Substitutions in a nanobody against a Rhizoctonia solani cyanovirin-N domain-containing protein

Target sequence: MRFTTIVTLSFITAAFGAPFAKRQEQLNGNVLFCTERDFAGVCARTPPTDGGCKGLNDIFNRNISSFQIEPEGAFVCVLWSDANCQGSNPGGWIRASIADLSVINFENTASSYQCKSA

Starting nanobody (VHH): QLQLVESGGGLVQAGGSMRLSCAASGTFRLPLVGWHRQAPGKQRELVARILKRNIYYDDSVKGRFTISRDNTKNTVYLQMNSLKVEDTAVYYCAAVDPRDVEDGIDYKYWGQGTQVTVSS

Here is the predicted structure of the unmutated complex.
């Protein structure tokens, strides 16, 4: 497992009797992200998985300006500058709505995100 | 209801230049627009796409074609330079529904097309 150290925080399922691998469940609620501030432009709305890293596709990669969690407080997310939840992040978990990602110095910067239960 | 109207096509000599325009009807804002082309007997193919500062070009046109947007006119352009006979096609602009974009791009709105013919 070339990337086991990244994934192995741990986690638990598979056939039972197997190593501890946690099944990634879909979180209740959605992330919404848009290419313009104030949730304008082109948008995607999708429920994230718990702990899973999701890459932004070609449309949204380094091209989002607003991000929110629906409903507020359903879970928390972090944005990453590089694919596969690597690189820099804005230094905290997002819990609600950021209509203007420039206020956390992350406008047009995110390439991936991950979310988790609050 | 929404209409996309292409203009600017015509006949041009190989090595020449041409600029296509795509205008949206009314006050519609179309944040993601792509230029596509279809040569006779061929499948329609994406040539260039613009979304804010995110720009895509097909490898066959990279360095020769430039997509741009004039926000004041709600118009997207395709500047085509160093034209080749192989660029002969009907050119279409197309747009997505801004609220329905997910993995993959589904162009929902299409213009009627403008013919570009490059003579040798």
């Amino acid at each position: 497992m070339r990337f086991t150290t990244i994934v192995t925080l741990s986690f638990i399922t598979a056939a039972f009797g197997a190593p501890f691998a946690k099944r990634q469940e879909q979180l209740n609620g959605n992330v919404l992200f848009c290419t313009e501030r104030d949730f304008a432009g082109v948008c995607a709305r999708t429920p994230p998985t718990d702990g899973g890293c999701k890459g932004l596709n070609d449309i949204f990669n380094r091209n989002i300006s607003s991000f929110q969690i629906e409903p507020e407080g359903a879970f928390v997310c972090v944005l990453w500058s590089d694919a596969n939840c690597q690189g820099s992040n804005p230094g905290g978990w997002i819990r609600a709505s950021i209509a203007d990602l420039s206020v956390i110095n992350f406008e047009n910067t995110a390439s991936s995100y991950q979310c988790k239960s609050a | 209801q929404l209409q996309l109207v292409e203009s600017g096509g015509g006949l041009v000599q190989a090595g020449g230049s041409m600029r296509l325009s795509c205008a949206a009807s009314g006050t519609f804002r179309l944040p993601l627009v792509g230029w596509h082309r279809q040569a006779p007997g061929k499948q329609r193919e994406l040539v260039a796409r613009i979304l804010k500062r995110n720009i895509y070009y097909d490898d066959s046109v990279k360095g020769r074609f430039t997509i741009s947007r004039d926000n004041t006119k709600n118009t997207v352009y395709l500047q085509m330079n160093s034209l080749k006979v192989e660029d002969t096609a009907v050119y279409y602009c197309a747009a997505v529904d801004p609220r329905d974009v997910e993995d993959g791009i589904d162009y929902k709105y299409w213009g009627q097309g403008t013919q570009v013919t490059v003579s040798s």

The site on the target combines strand residues, including V42 to R45, with loops that carry T35, N57 to I64, and N108. The starting nanobody has no reliably predicted pose. All structures and binding changes described here are computational predictions, not experimental observations. Residues are numbered sequentially along each chain, without an antibody numbering scheme. Each candidate is made from, and compared with, the best design so far, called the parent, and substitutions are always in the binder.

1. N54Y replaces a small amide in CDR2 with an aromatic ring; without a dependable pose, N54 has no assignable partners. The candidate ranks lower and is dropped. Its pose is also uncertain, so contacts cannot explain the loss.

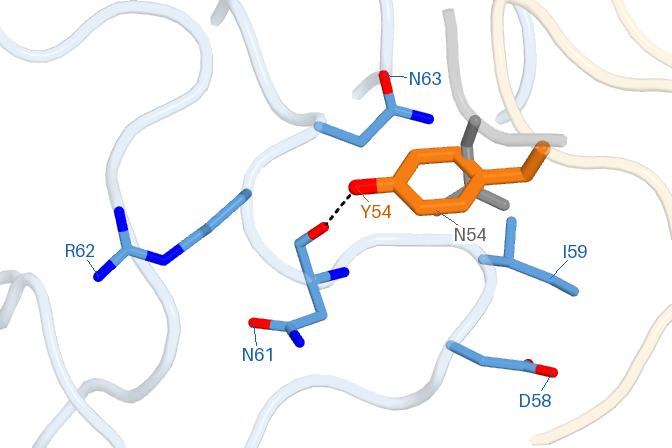
N54Y near target D58, I59, N61, R62 and N63, with the old side chain gray, the new one orange and target residues blue. Throughout, dashed lines are the polar contacts of just the one model drawn; the description keeps to bonds found in a majority of the models.

2. I105F enlarges a hydrophobic CDR3 residue whose contacts are likewise unknown. The predicted effect is negative. The binder still cannot be placed reliably, leaving the cause open.

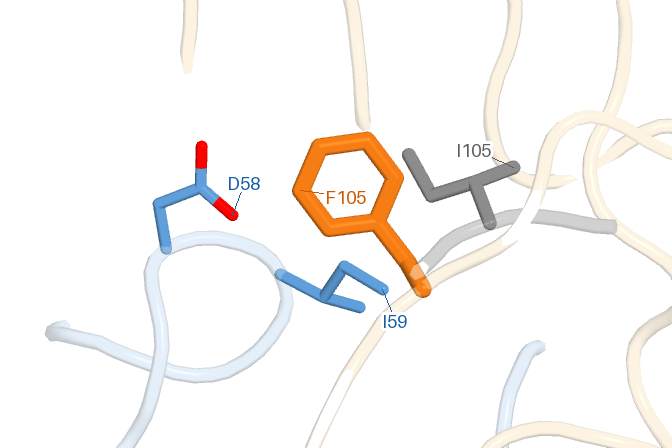
I105F beside target D58 and I59.

3. V96K and V101Y replace two CDR3 valines, neither with known partners. The predicted gain is large, and this candidate becomes the parent. In the pose that emerges, K96 rests against target V42, presumably through its aliphatic stem. Y101 lies against target L32, C43 and R45, and forms a backbone-to-backbone hydrogen bond with R45. This comparison alone cannot divide the credit.

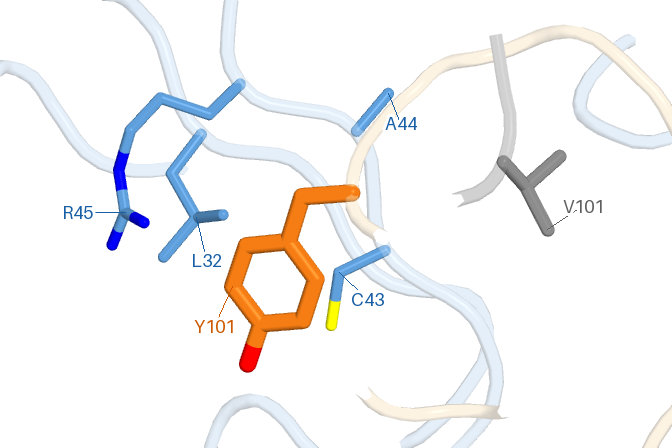
V101Y with target L32, C43, A44 and R45, the earlier binder superimposed on the new pose.

4. Y101V restores valine, removing the ring that meets target L32, C43 and R45. The candidate ranks worse, so tyrosine stays. V101 keeps the backbone bond and touches target C43, A44 and R45, but not L32. A longer side chain probably covers this surface better. Since only V96K now differs from the start, that substitution is enough to give a defined pose.

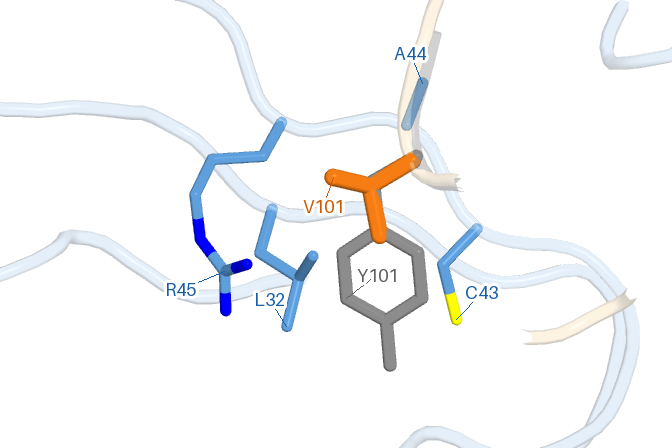
Y101V against target L32, C43, A44 and R45.

5. D103G removes a CDR3 side chain; the aspartate touches target A44 and hydrogen-bonds through its backbone to target N57. The ranking is essentially unchanged, and the parent is retained. Glycine preserves the N57 bond, while binder N54 gains one to the backbone of target N61. The carboxylate appears dispensable.

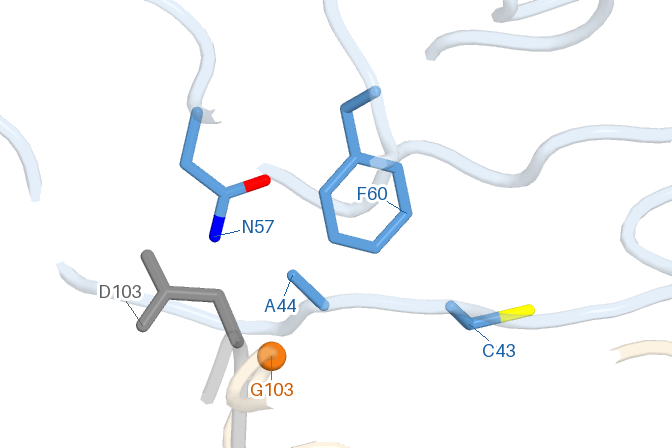
D103G with target C43, A44, N57 and F60.

6. K52I in CDR2 comes with G104Y in CDR3. G104 only grazes target N57, whereas K52 nestles against target T35 and N63, hydrogen-bonds to their backbones, and also bonds to target S65 and N108. A large predicted loss follows, and the pose becomes uncertain. Isoleucine cannot supply lysine's side-chain hydrogen bonds, a plausible cause, although the bulk at 104 may contribute.

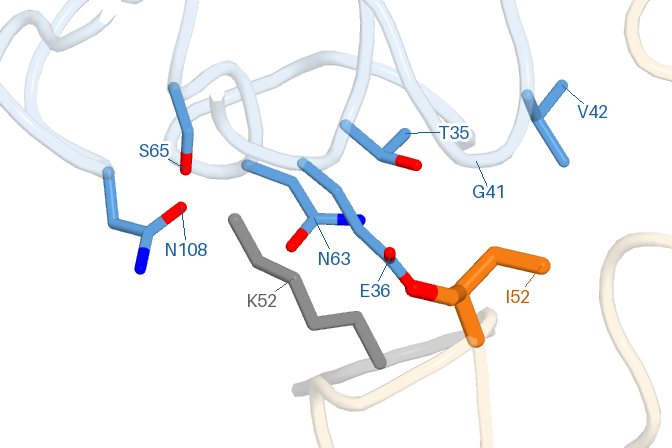
K52I among target T35, E36, G41, V42, N63, S65 and N108.

7. L51K changes a CDR2 leucine that contacts target T35, V42 and I59 and bonds through its backbone to target N63. This candidate ranks far lower, with no trustworthy pose. Burying a charge against the nonpolar V42 and I59 is probably costly.

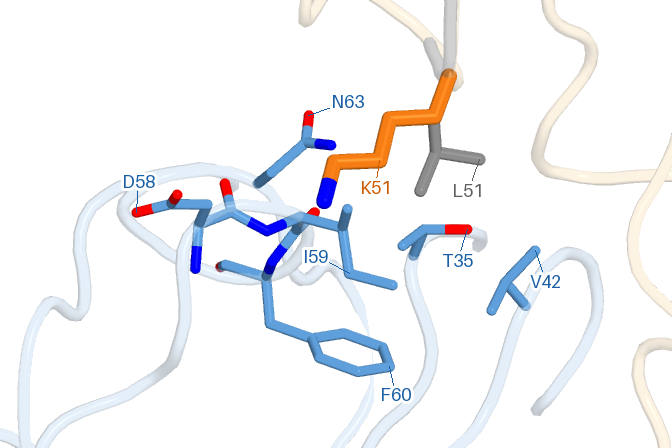
L51K overlaid on the parent's pose, with target T35, V42, D58, I59, F60 and N63.

8. L32F alters the binder's CDR1 leucine that leans on target I59. The predicted effect is strongly negative, and the binder's placement is lost. The larger, rigid ring may not fit beside I59.

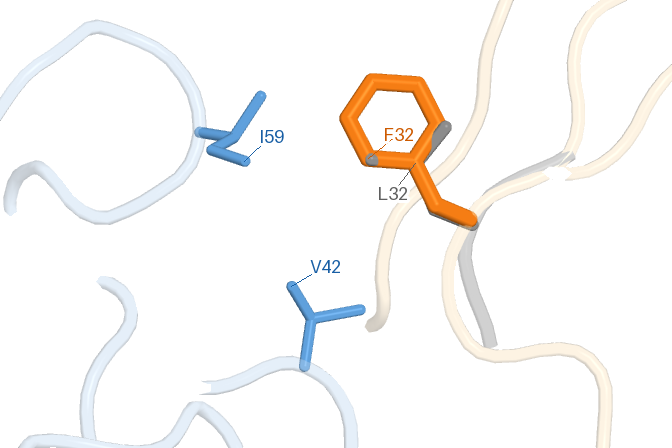
Binder L32F overlaid on the parent's pose, near target V42 and I59.

9. R53S shortens a CDR2 residue that lies against target N108 and makes a backbone hydrogen bond to target N63. The candidate ranks about level and is not adopted. Serine only brushes N63; binder R49 gains contact with target I59, while K52 loses its packing against N63. Arginine seems inessential here, perhaps because neighbors adjust.

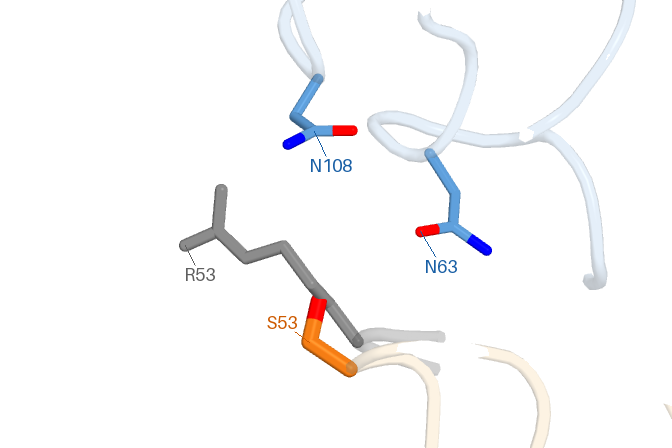
R53S beside target N63 and N108.

10. K52Y alone replaces the lysine bonded to target T35, N63, S65 and N108. It ranks far worse, and no reliable pose remains. This loss belongs to position 52. A slender chain ending in an ammonium group likely suits this polar pocket much better than a broad ring.

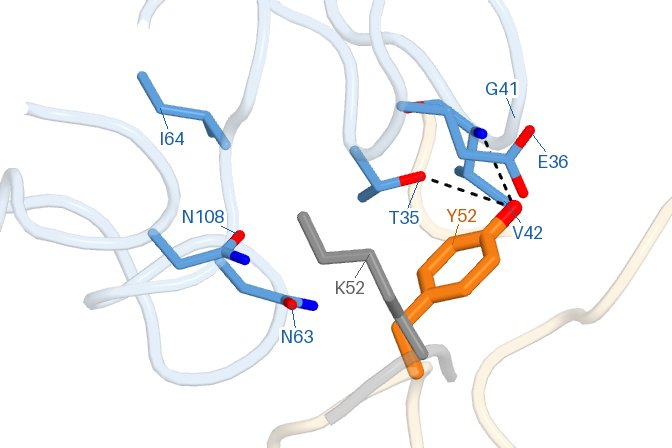
K52Y among target T35, E36, G41, V42, N63, I64 and N108.

11. E102T changes a CDR3 glutamate that just reaches target C43. The result is a predicted gain, and T102 is carried forward. Threonine only skims target C43 and A44, so contacts do not explain the improvement. Removing a charge or favoring an extended backbone next to Y101 might help.

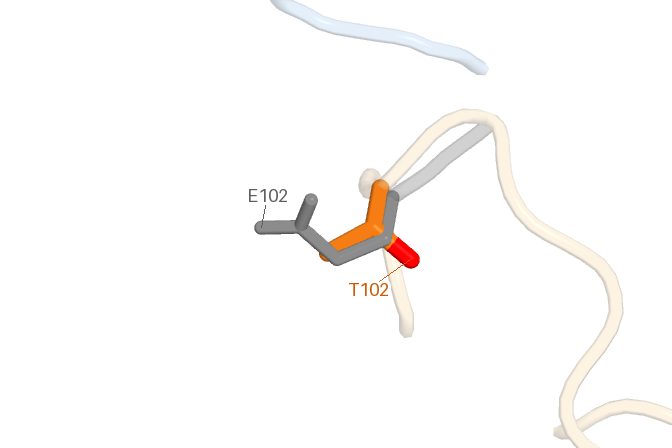
E102T, with no target residue near enough to draw.

12. R49Y and K52N remove two positive charges from CDR2. R49 forms a salt bridge with target D58 and touches target I59, while K52 occupies its polar pocket. The predicted loss is large, leaving the pose unresolved. Asparagine is probably too short to reach lysine's partners, but its effect cannot be separated from that of R49Y.

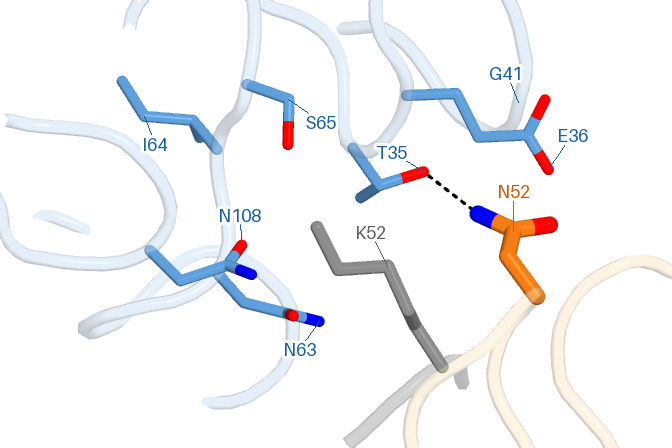
K52N among target T35, E36, G41, N63, I64, S65 and N108.

13. L51F enlarges the leucine facing target T35, V42 and I59, and D100G trims a CDR3 residue in marginal contact with target C43. Together they rank far lower, without a dependable pose. Crowding at 51 or a more flexible CDR3 could be responsible.

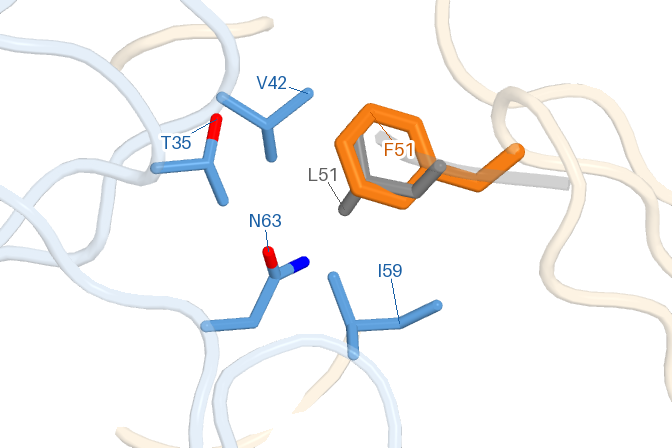
L51F with target T35, V42, I59 and N63.

14. K96W and I105L change CDR3 residues resting on target V42 and I59, respectively. The candidate ranks far worse and cannot be placed with confidence. Tryptophan's bulk is a reasonable suspect, though altered branching at 105 may also matter.

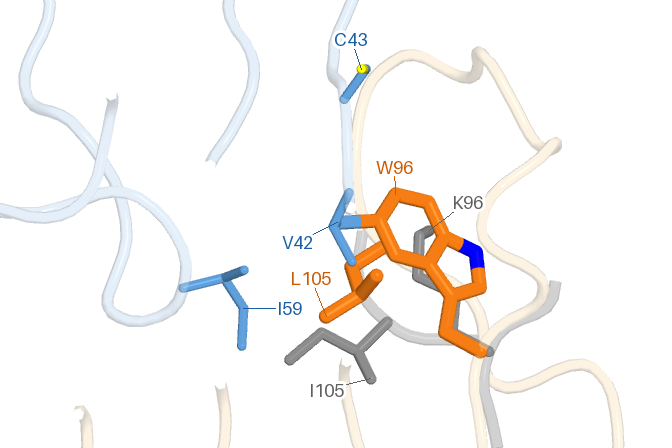
K96W and I105L near target V42, C43 and I59.

15. L51V shortens the side chain that meets target T35, V42 and I59. The predicted effect is positive, making this the new parent. V51 gives up T35 but keeps V42, I59 and the backbone bond to target N63. Binder R53 gains hydrogen bonds to the backbones of target R62 and N108, while R49 loses its salt bridge to target D58. A compact nonpolar residue may let CDR2 settle more snugly.

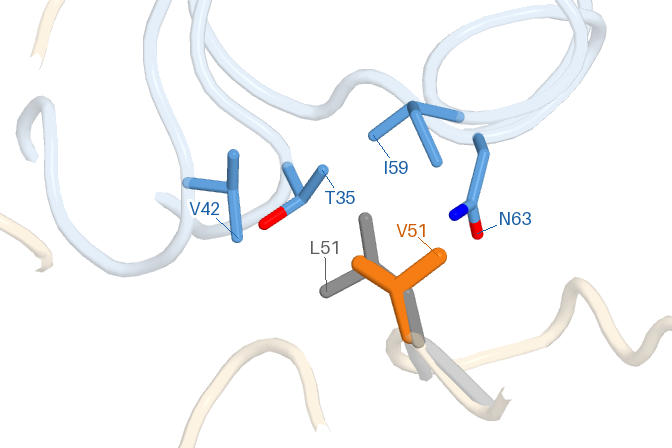
L51V with target T35, V42, I59 and N63.

16. K52R keeps the positive charge of the residue bonded to target T35, N63, S65 and N108. It brings a predicted loss, so lysine stays. Arginine retains the T35 and S65 bonds and adds a salt bridge to target E107, but loses N63 and N108. Binder R53 also loses its bond to N108, while N54 gains one to the backbone of target I59. The pocket apparently selects for lysine's shape as well as its charge.

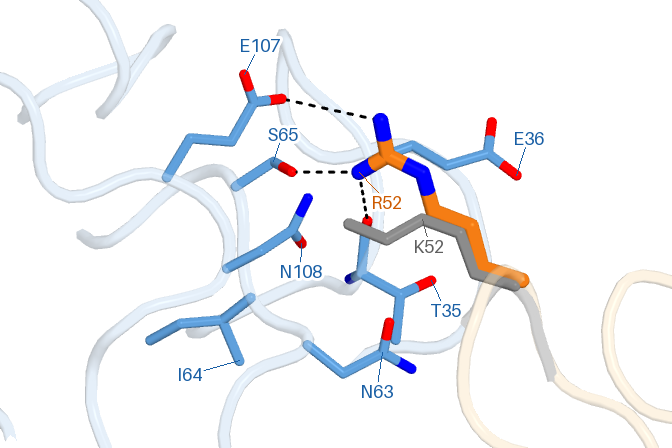
K52R among target T35, E36, N63, I64, S65, E107 and N108.

17. Y101M puts a flexible chain in place of the ring lying on target L32, C43 and R45. The predicted effect is about neutral, and the parent stands. Methionine keeps the C43 contact and the backbone bond to R45, and binder D103 picks up target F60. Given valine's earlier loss, length may matter more here than aromaticity.

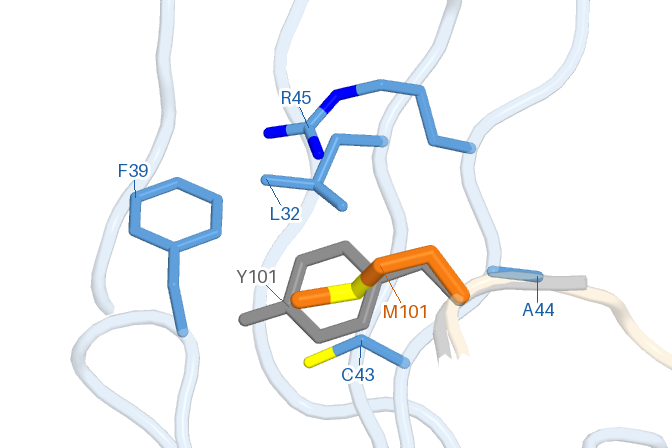
Y101M with target L32, F39, C43, A44 and R45.

18. P31Y replaces a CDR1 proline seated against target G41 and V42. The candidate ranks far lower, and its pose is undefined. The close approach to a glycine probably leaves little room for tyrosine, and proline may also hold CDR1 in shape.

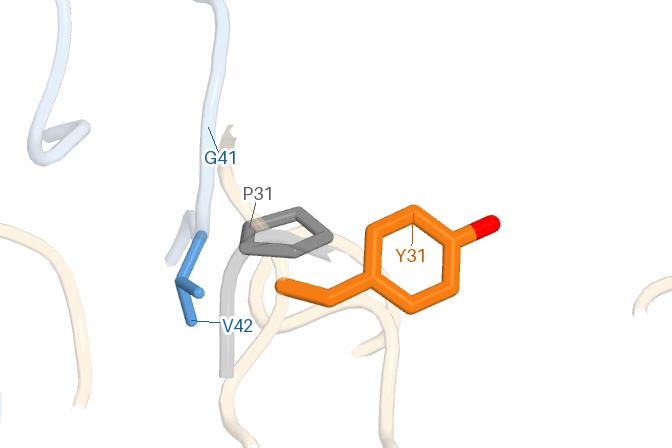
P31Y overlaid on the parent's pose, beside target G41 and V42.

The best design is candidate 15, which carries L51V, V96K, V101Y and E102T. It ranks far higher than the start and has a confidently predicted interface.

Final sequence: QLQLVESGGGLVQAGGSMRLSCAASGTFRLPLVGWHRQAPGKQRELVARIVKRNIYYDDSVKGRFTISRDNTKNTVYLQMNSLKVEDTAVYYCAAKDPRDYTDGIDYKYWGQGTQVTVSS

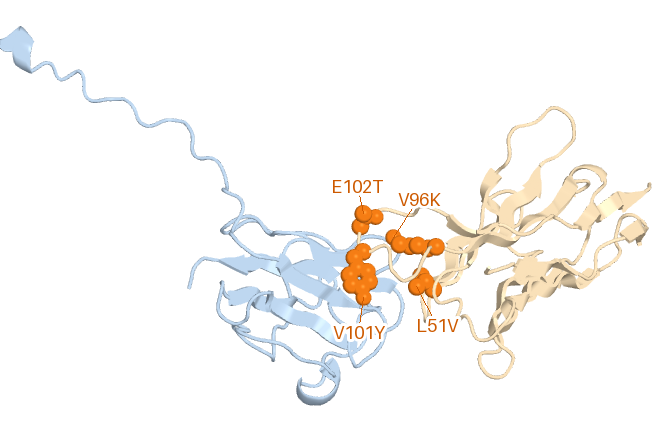
The final complex, with the target pale blue, the binder pale orange and side chains that differ from the start as orange spheres.

The predictions favor a binder that covers target V42 and I59 with closely fitting side chains: proline at 31, leucine at 32, valine at 51, lysine at 96 and isoleucine at 105. Beside this nonpolar patch, they favor lysine at binder position 52, hydrogen-bonded to target T35, N63, S65 and N108; even arginine falls short. At binder position 101 they favor a long side chain, tyrosine or methionine, with the backbone paired to target R45, followed by threonine rather than glutamate at 102. Binder positions 53 and 103 tolerate the smaller residues tried. The changes to avoid, on these predictions, are replacing K52, putting a positive charge at 51, shortening 101 to valine, and crowding the nonpolar patch with aromatic rings, most clearly at binder positions 31 and 32.